The starting design is a 93-residue helical minibinder that lays its third helix across the target, subunit IIAB of a PTS mannose transporter from an Erysipelotrichaceae bacterium (possibly just one domain of it).

Target sequence: MLITKESILLQCSITEKEQIIRSMAEHALQINRISEVEPFVQAVLHREAEFSTGVGYGIAIPHGKSHVVKEAFVLFCRVEHVDWTSLDGTDVDMIFMIGVPEVDSSNEHLKILALLSRKLMKDEFRQALRVAGSEDEVMDVLAKWEII

Starting design: DKFDFSEFDFDKLEAELAKAAHDGGSSEHKKRLRKALESLRKAYPDVRAELKRLIEASGGSGSEKERKKEKKVISQLRKIRFAISMAYQFLLV

On helix 3, the binder's Phe82, Met86 and Phe90 cover a largely hydrophobic surface that includes the target's Val55, Ile61, Leu110 and Leu113, while Arg81 pairs with the target's Asp88. From helix 1, Glu14 and Ala21 reach the target's Arg118 and Leu110. All structures and binding effects here are computed, not measured. Each new design is built from, and compared with, the best so far, called the incumbent. Replacements are always in the binder.

The first replacement is Y88I, on helix 3, where tyrosine rests against the target's Phe51. The design ranks better and becomes the incumbent. Isoleucine keeps that contact, suggesting that a compact hydrophobic group is enough here.

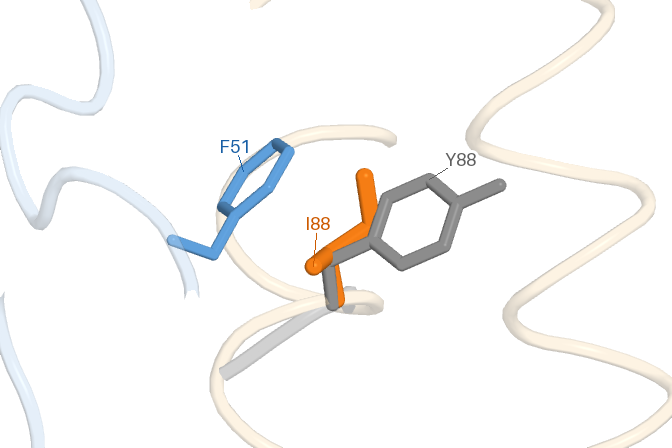
Y88I beside the target's Phe51, with the old side chain gray, the new one orange and target residues blue. In every panel, a dashed line is a polar contact in that particular model; the description keeps to bonds found in a majority of the models.

Next come S6P, in a loop, and E14H and A18E, on helix 1. Of the old residues, only Glu14 holds the target steadily, through a salt bridge to Arg118. Predicted affinity rises sharply, and all three are kept. Glu18 takes over the salt bridge, while His14 hydrogen-bonds to the target's Ser117, including its backbone, and lies against Arg118 and Met121. Pro6 makes no steady contact. The richer helix 1 interface probably explains the gain, though credit cannot be divided.

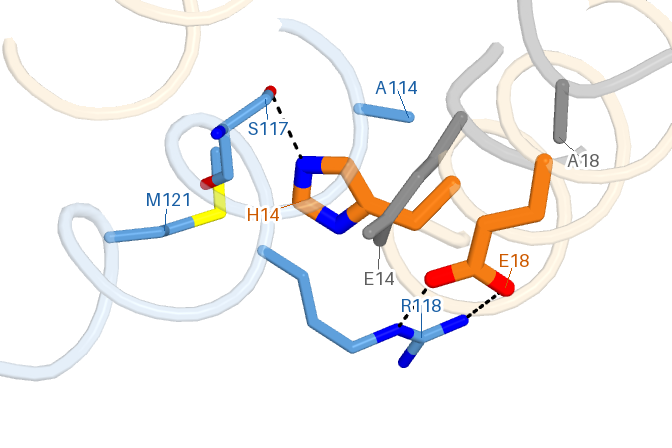
E14H and A18E with the target's Ala114, Ser117, Arg118 and Met121.

A21L and H22Y enlarge neighbors on helix 1. Ala21 sits against the target's Leu110 and Lys111, its backbone bonded to Asn107, while His22 only grazes Asn107 and Lys111. The pair is predicted to destabilize the complex severely. No reliable pose emerges; crowding at this close approach is one possible cause.

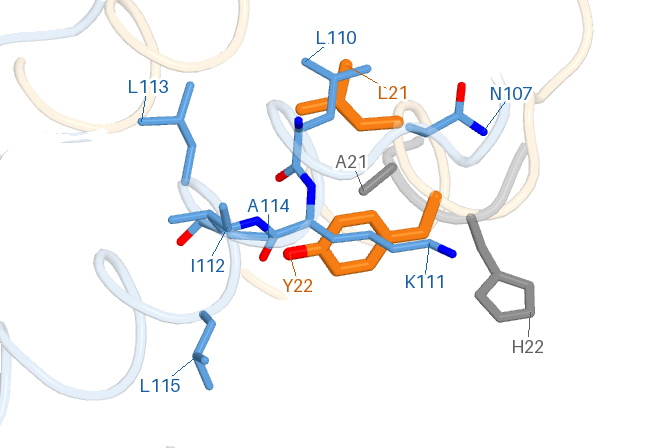
A21L and H22Y, laid onto the earlier design's pose, near the target's Asn107 and Leu110 through Leu115.

R81L replaces the helix 3 arginine that pairs with the target's Asp88, touches Gly56 and bonds to the backbone of Val55. This design is expected to be a weaker binder. Leucine still touches Asp88 but offers neither charge nor a side-chain hydrogen bond. The binder's Arg78 picks up a salt bridge to Asp88, apparently without making up the loss.

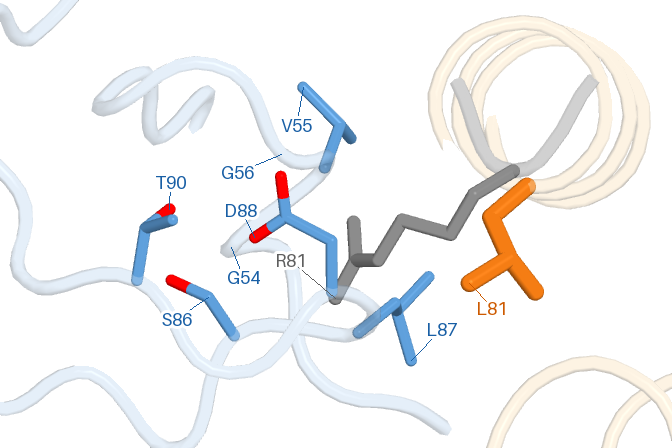
R81L among the target's Gly54, Val55, Gly56 and Asp88.

With H14F, a phenyl ring replaces the imidazole that bonds to the target's Ser117 and touches Arg118 and Met121. Predicted affinity falls. Phenylalanine contacts the same residues but loses the hydrogen bonds, so histidine's polar nitrogens seem to matter.

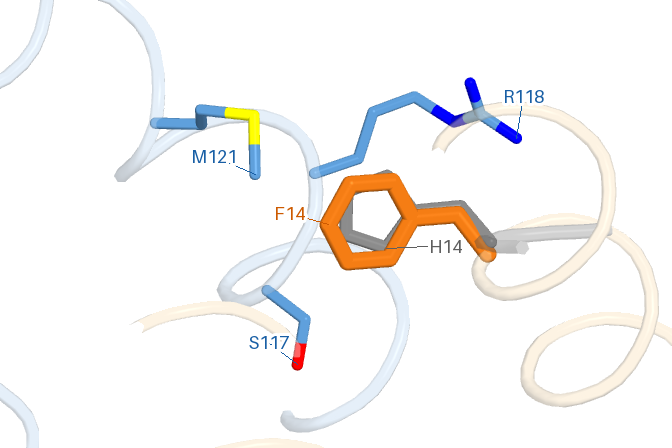
H14F against the target's Ser117, Arg118 and Met121.

Another design combines H14M, at that same histidine, with S85W and L92E on helix 3. Ser85 lies against the target's Val55, and Leu92 against Arg47 and Phe51. It ranks far worse, and its placement is uncertain. Lost hydrogen bonds, tryptophan's bulk or a charge beside Phe51 could each be responsible.

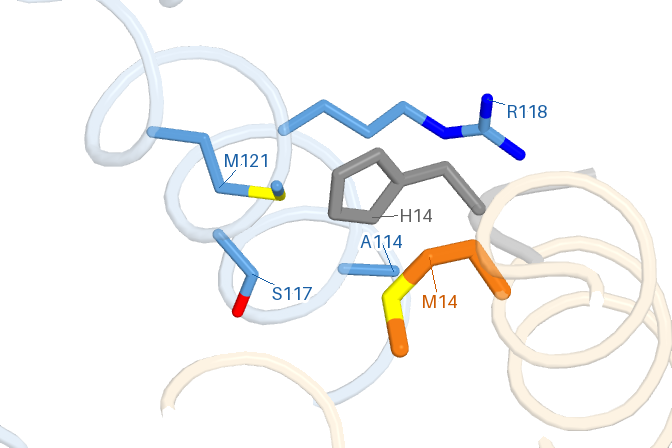
H14M with the target's Ala114, Ser117, Arg118 and Met121.

S85N revisits the serine on the target's Val55, together with V93I at the binder's tail, where valine touches His109 and Leu110. Predicted affinity is essentially unchanged, so the incumbent stays. Asn85 still meets Val55, and Ile93 trades Leu110 for the target's His63, Ile98 and Val100. Elsewhere, the binder's Arg81 loses its salt bridge but bonds to the backbone of the target's Leu87. Gains and losses may cancel.

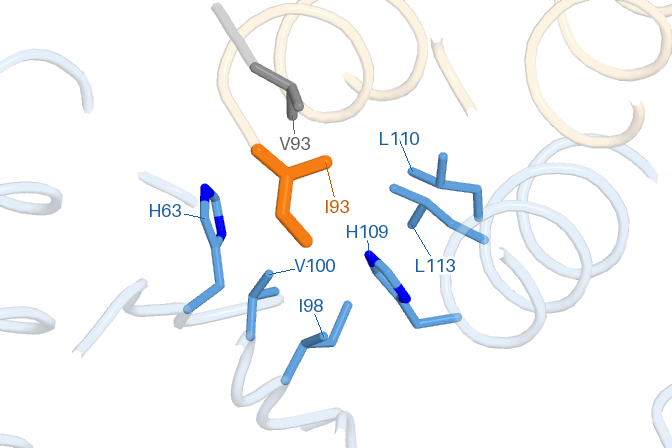
V93I near the target's His63, Ile98, Val100, His109 and Leu110.

D23E lengthens a helix 1 residue that brushes the target's Asn107, and R78N shortens a helix 3 residue resting on Tyr57. The pair is predicted to stabilize the complex, and both are carried forward. Each new residue keeps its predecessor's contact, so the contacts do not explain the improvement.

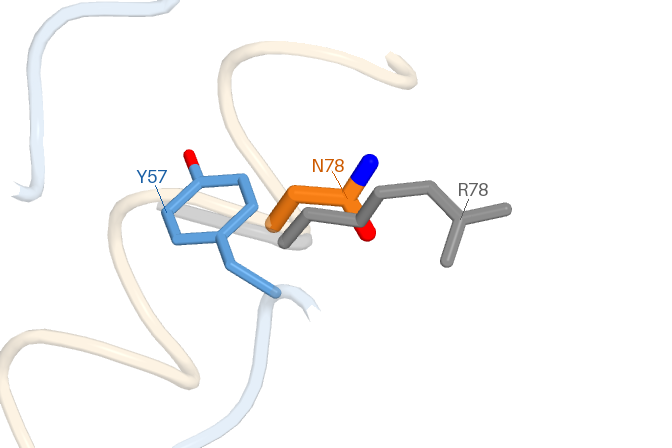
R78N beside the target's Tyr57.

F82L, S85R and I88L all fall on helix 3. Phe82 nestles among the target's Val55, Tyr57, Ser117, Leu120 and Met121; Ser85 touches Val55, and Ile88 touches Phe51. The result is expected to be a much weaker binder. With no dependable pose, one can only suspect that leucine underfills the phenylalanine's site or that arginine is too large beside Val55.

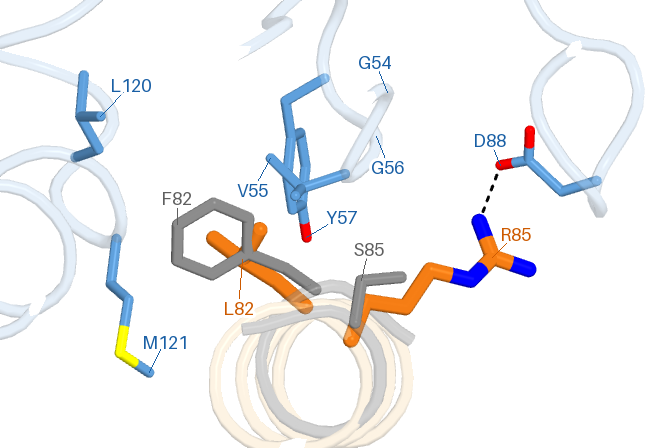
F82L and S85R with the target's Val55, Tyr57, Asp88, Leu120 and Met121.

K79Y and R81E remove positive charges from helix 3. Lys79 touches the target's Met121 and bonds through its backbone to Tyr57, while Arg81 pairs with Asp88. Predicted affinity drops steeply. Tyr79 preserves the lysine's contacts, but Glu81 puts a negative charge beside Asp88, making repulsion the likely culprit. On helix 1, Asp11 also loses a salt bridge to the target's Arg118, and His14 its bond to the Ser117 backbone.

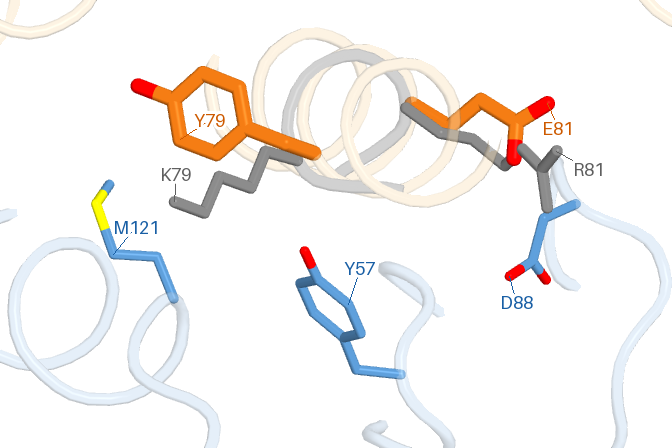
R81E and K79Y with the target's Tyr57, Asp88 and Met121.

E18D shortens the acid paired with the target's Arg118. It comes with Q89L on helix 3, where glutamine hydrogen-bonds to the target's Arg47 and the Ser52 backbone while touching Thr53, Val55 and Ile61. The design ranks worse. Asp18 keeps its salt bridge, although the binder's Asp11 loses its own. Leu89 bonds to Arg47 through its backbone but gives up Ser52 and Ile61. Either polar loss could account for the decline.

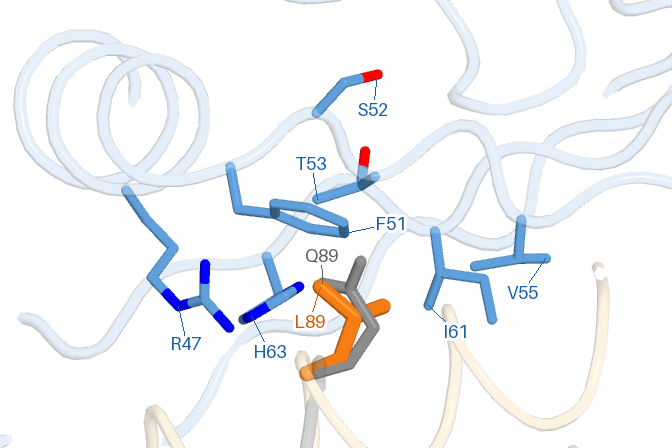
Q89L among the target's Arg47, Ser52, Thr53, Val55, Ile61 and His63.

On helix 1, F10Y adds a hydroxyl to a ring touching the target's Met121, and E18Q neutralizes the partner of Arg118. Together they are predicted to destabilize the complex greatly. Tyr10 stays on Met121, whereas Gln18 merely rests on the target's Ala114. The missing salt bridge is the likelier cause, though it is not tested alone.

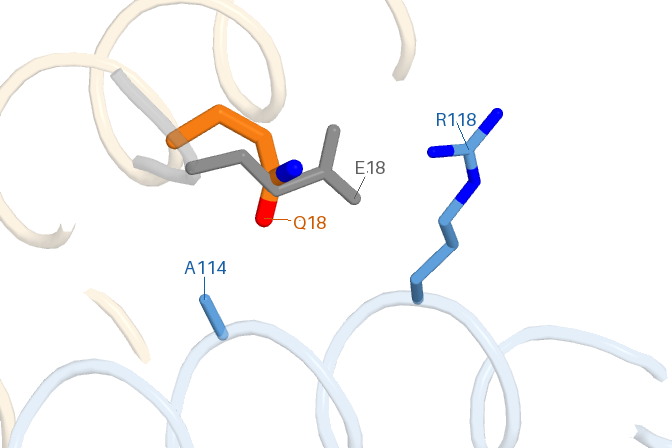
E18Q near the target's Ala114 and Arg118.

H14F and E18D now appear together, altering the histidine bonded to the target's Ser117 and the glutamate paired with Arg118. This design ranks far worse. Phe14 loses the hydrogen bonds and its contact with Arg118. Asp18 retains a salt bridge, but the binder's Asp11 again loses one, and Ala21 no longer bonds to the target's Asn107. The polar network along helix 1 appears to loosen as a whole.

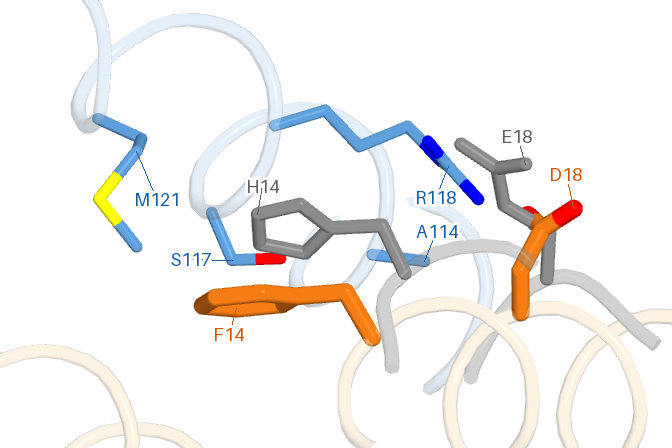
H14F and E18D with the target's Ala114, Ser117, Arg118 and Met121.

R81Y puts an aromatic ring in place of the arginine paired with the target's Asp88. A much weaker binder is expected. Tyrosine touches Val55, Gly56 and Asp88 and even bonds to the Asp88 backbone, yet it carries no charge. As with leucine and glutamate, the result suggests that positive charge suits this spot.

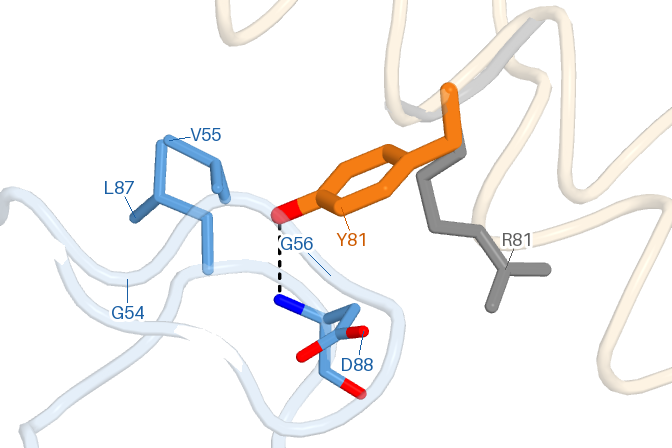
R81Y among the target's Gly54, Val55, Gly56, Leu87 and Asp88.

F82I and M86L reshape the middle of helix 3. Phe82 spans the target's surface from Val55 and Tyr57 to Met121, and Met86 reaches Val55, Ile61, Leu113 and Ser117. Predicted affinity falls a long way, and no trustworthy pose is found. Both new residues are hydrophobic, so shape may be the problem: branched side chains may not fit where a flat ring and a flexible chain do.

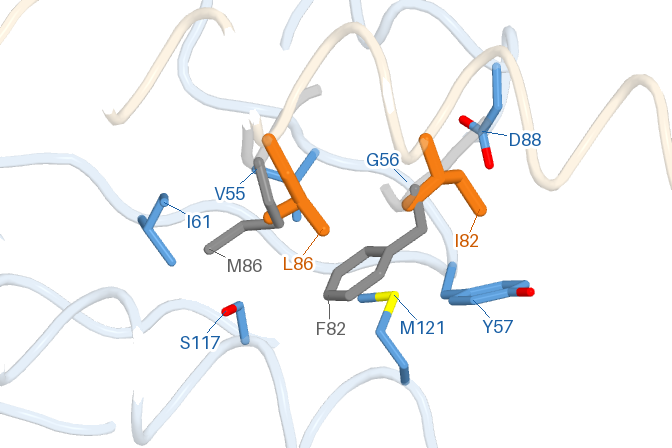
F82I and M86L with the target's Val55, Tyr57, Ile61, Ser117 and Met121.

G25M adds a side chain to a loop position that scarcely reaches the target's Leu110, while P45A changes a helix 2 proline with no steady target contact. The design ranks better and becomes the incumbent. Met25 settles onto Leu110, plausibly extending the hydrophobic interface. Ala45 makes no steady contact either, but it might help by regularizing its helix.

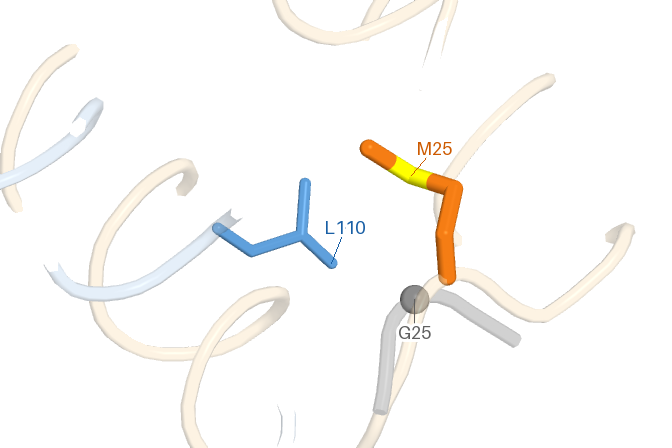
G25M beside the target's Leu110.

F90V shrinks a helix 3 residue covering the target's Leu110, Leu113 and Ala114. Predicted affinity holds about level, and the incumbent is retained. Valine touches only Leu113, while the binder's Arg81 regains a salt bridge to Asp88 that the incumbent's model lacks. That may compensate, or the large ring may simply be dispensable.

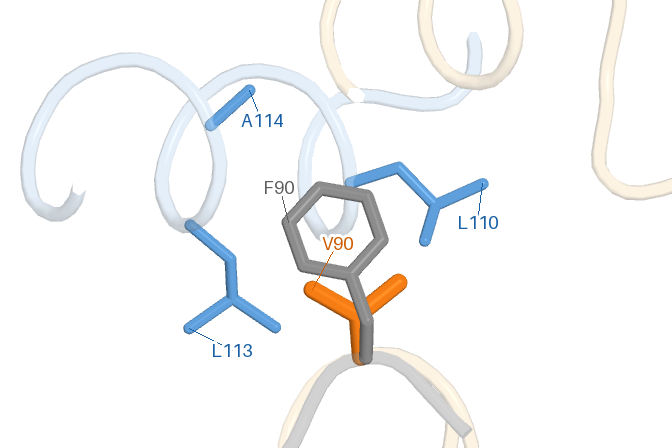
F90V with the target's Leu110, Leu113 and Ala114.

The best design overall carries S6P, E14H, A18E, D23E, G25M, P45A, R78N and Y88I. It ranks far better than the start, and its interface is predicted with confidence.

Final design: DKFDFPEFDFDKLHAELEKAAHEGMSSEHKKRLRKALESLRKAYADVRAELKRLIEASGGSGSEKERKKEKKVISQLNKIRFAISMAIQFLLV

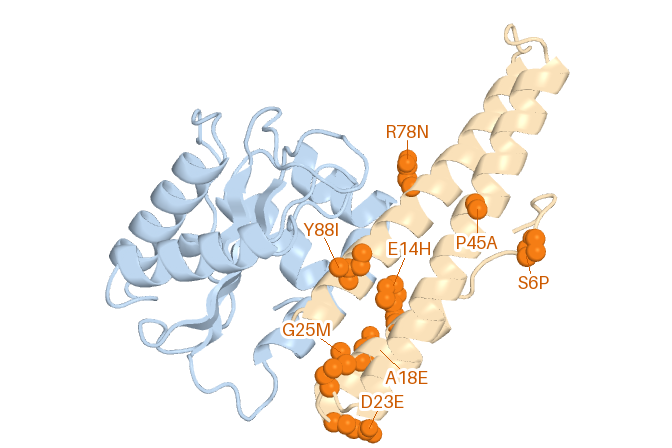
The final complex, target pale blue and binder pale orange, with side chains that differ from the start as orange spheres.

For this target, the predictions favor a hydrophobic helix 3 face with polar anchors around it. Phe82 and Met86 sit at the center, over the target's Val55, though their importance is inferred only from combined replacements. Isoleucine is preferred to tyrosine at binder position 88, Met25 can cover the target's Leu110, and position 90 tolerates valine. The favored anchors are His14, bonding to the target's Ser117; Glu18, supported by Asp11, facing Arg118; Arg81 beside Asp88, even though that salt bridge comes and goes; and probably Gln89, reaching Arg47 and Ser52.

The predictions argue against trading these anchors for hydrophobic side chains or placing an acid next to the target's Asp88. More tentatively, they discourage bulky residues at binder positions 21 and 85 and smaller, branched ones at 82.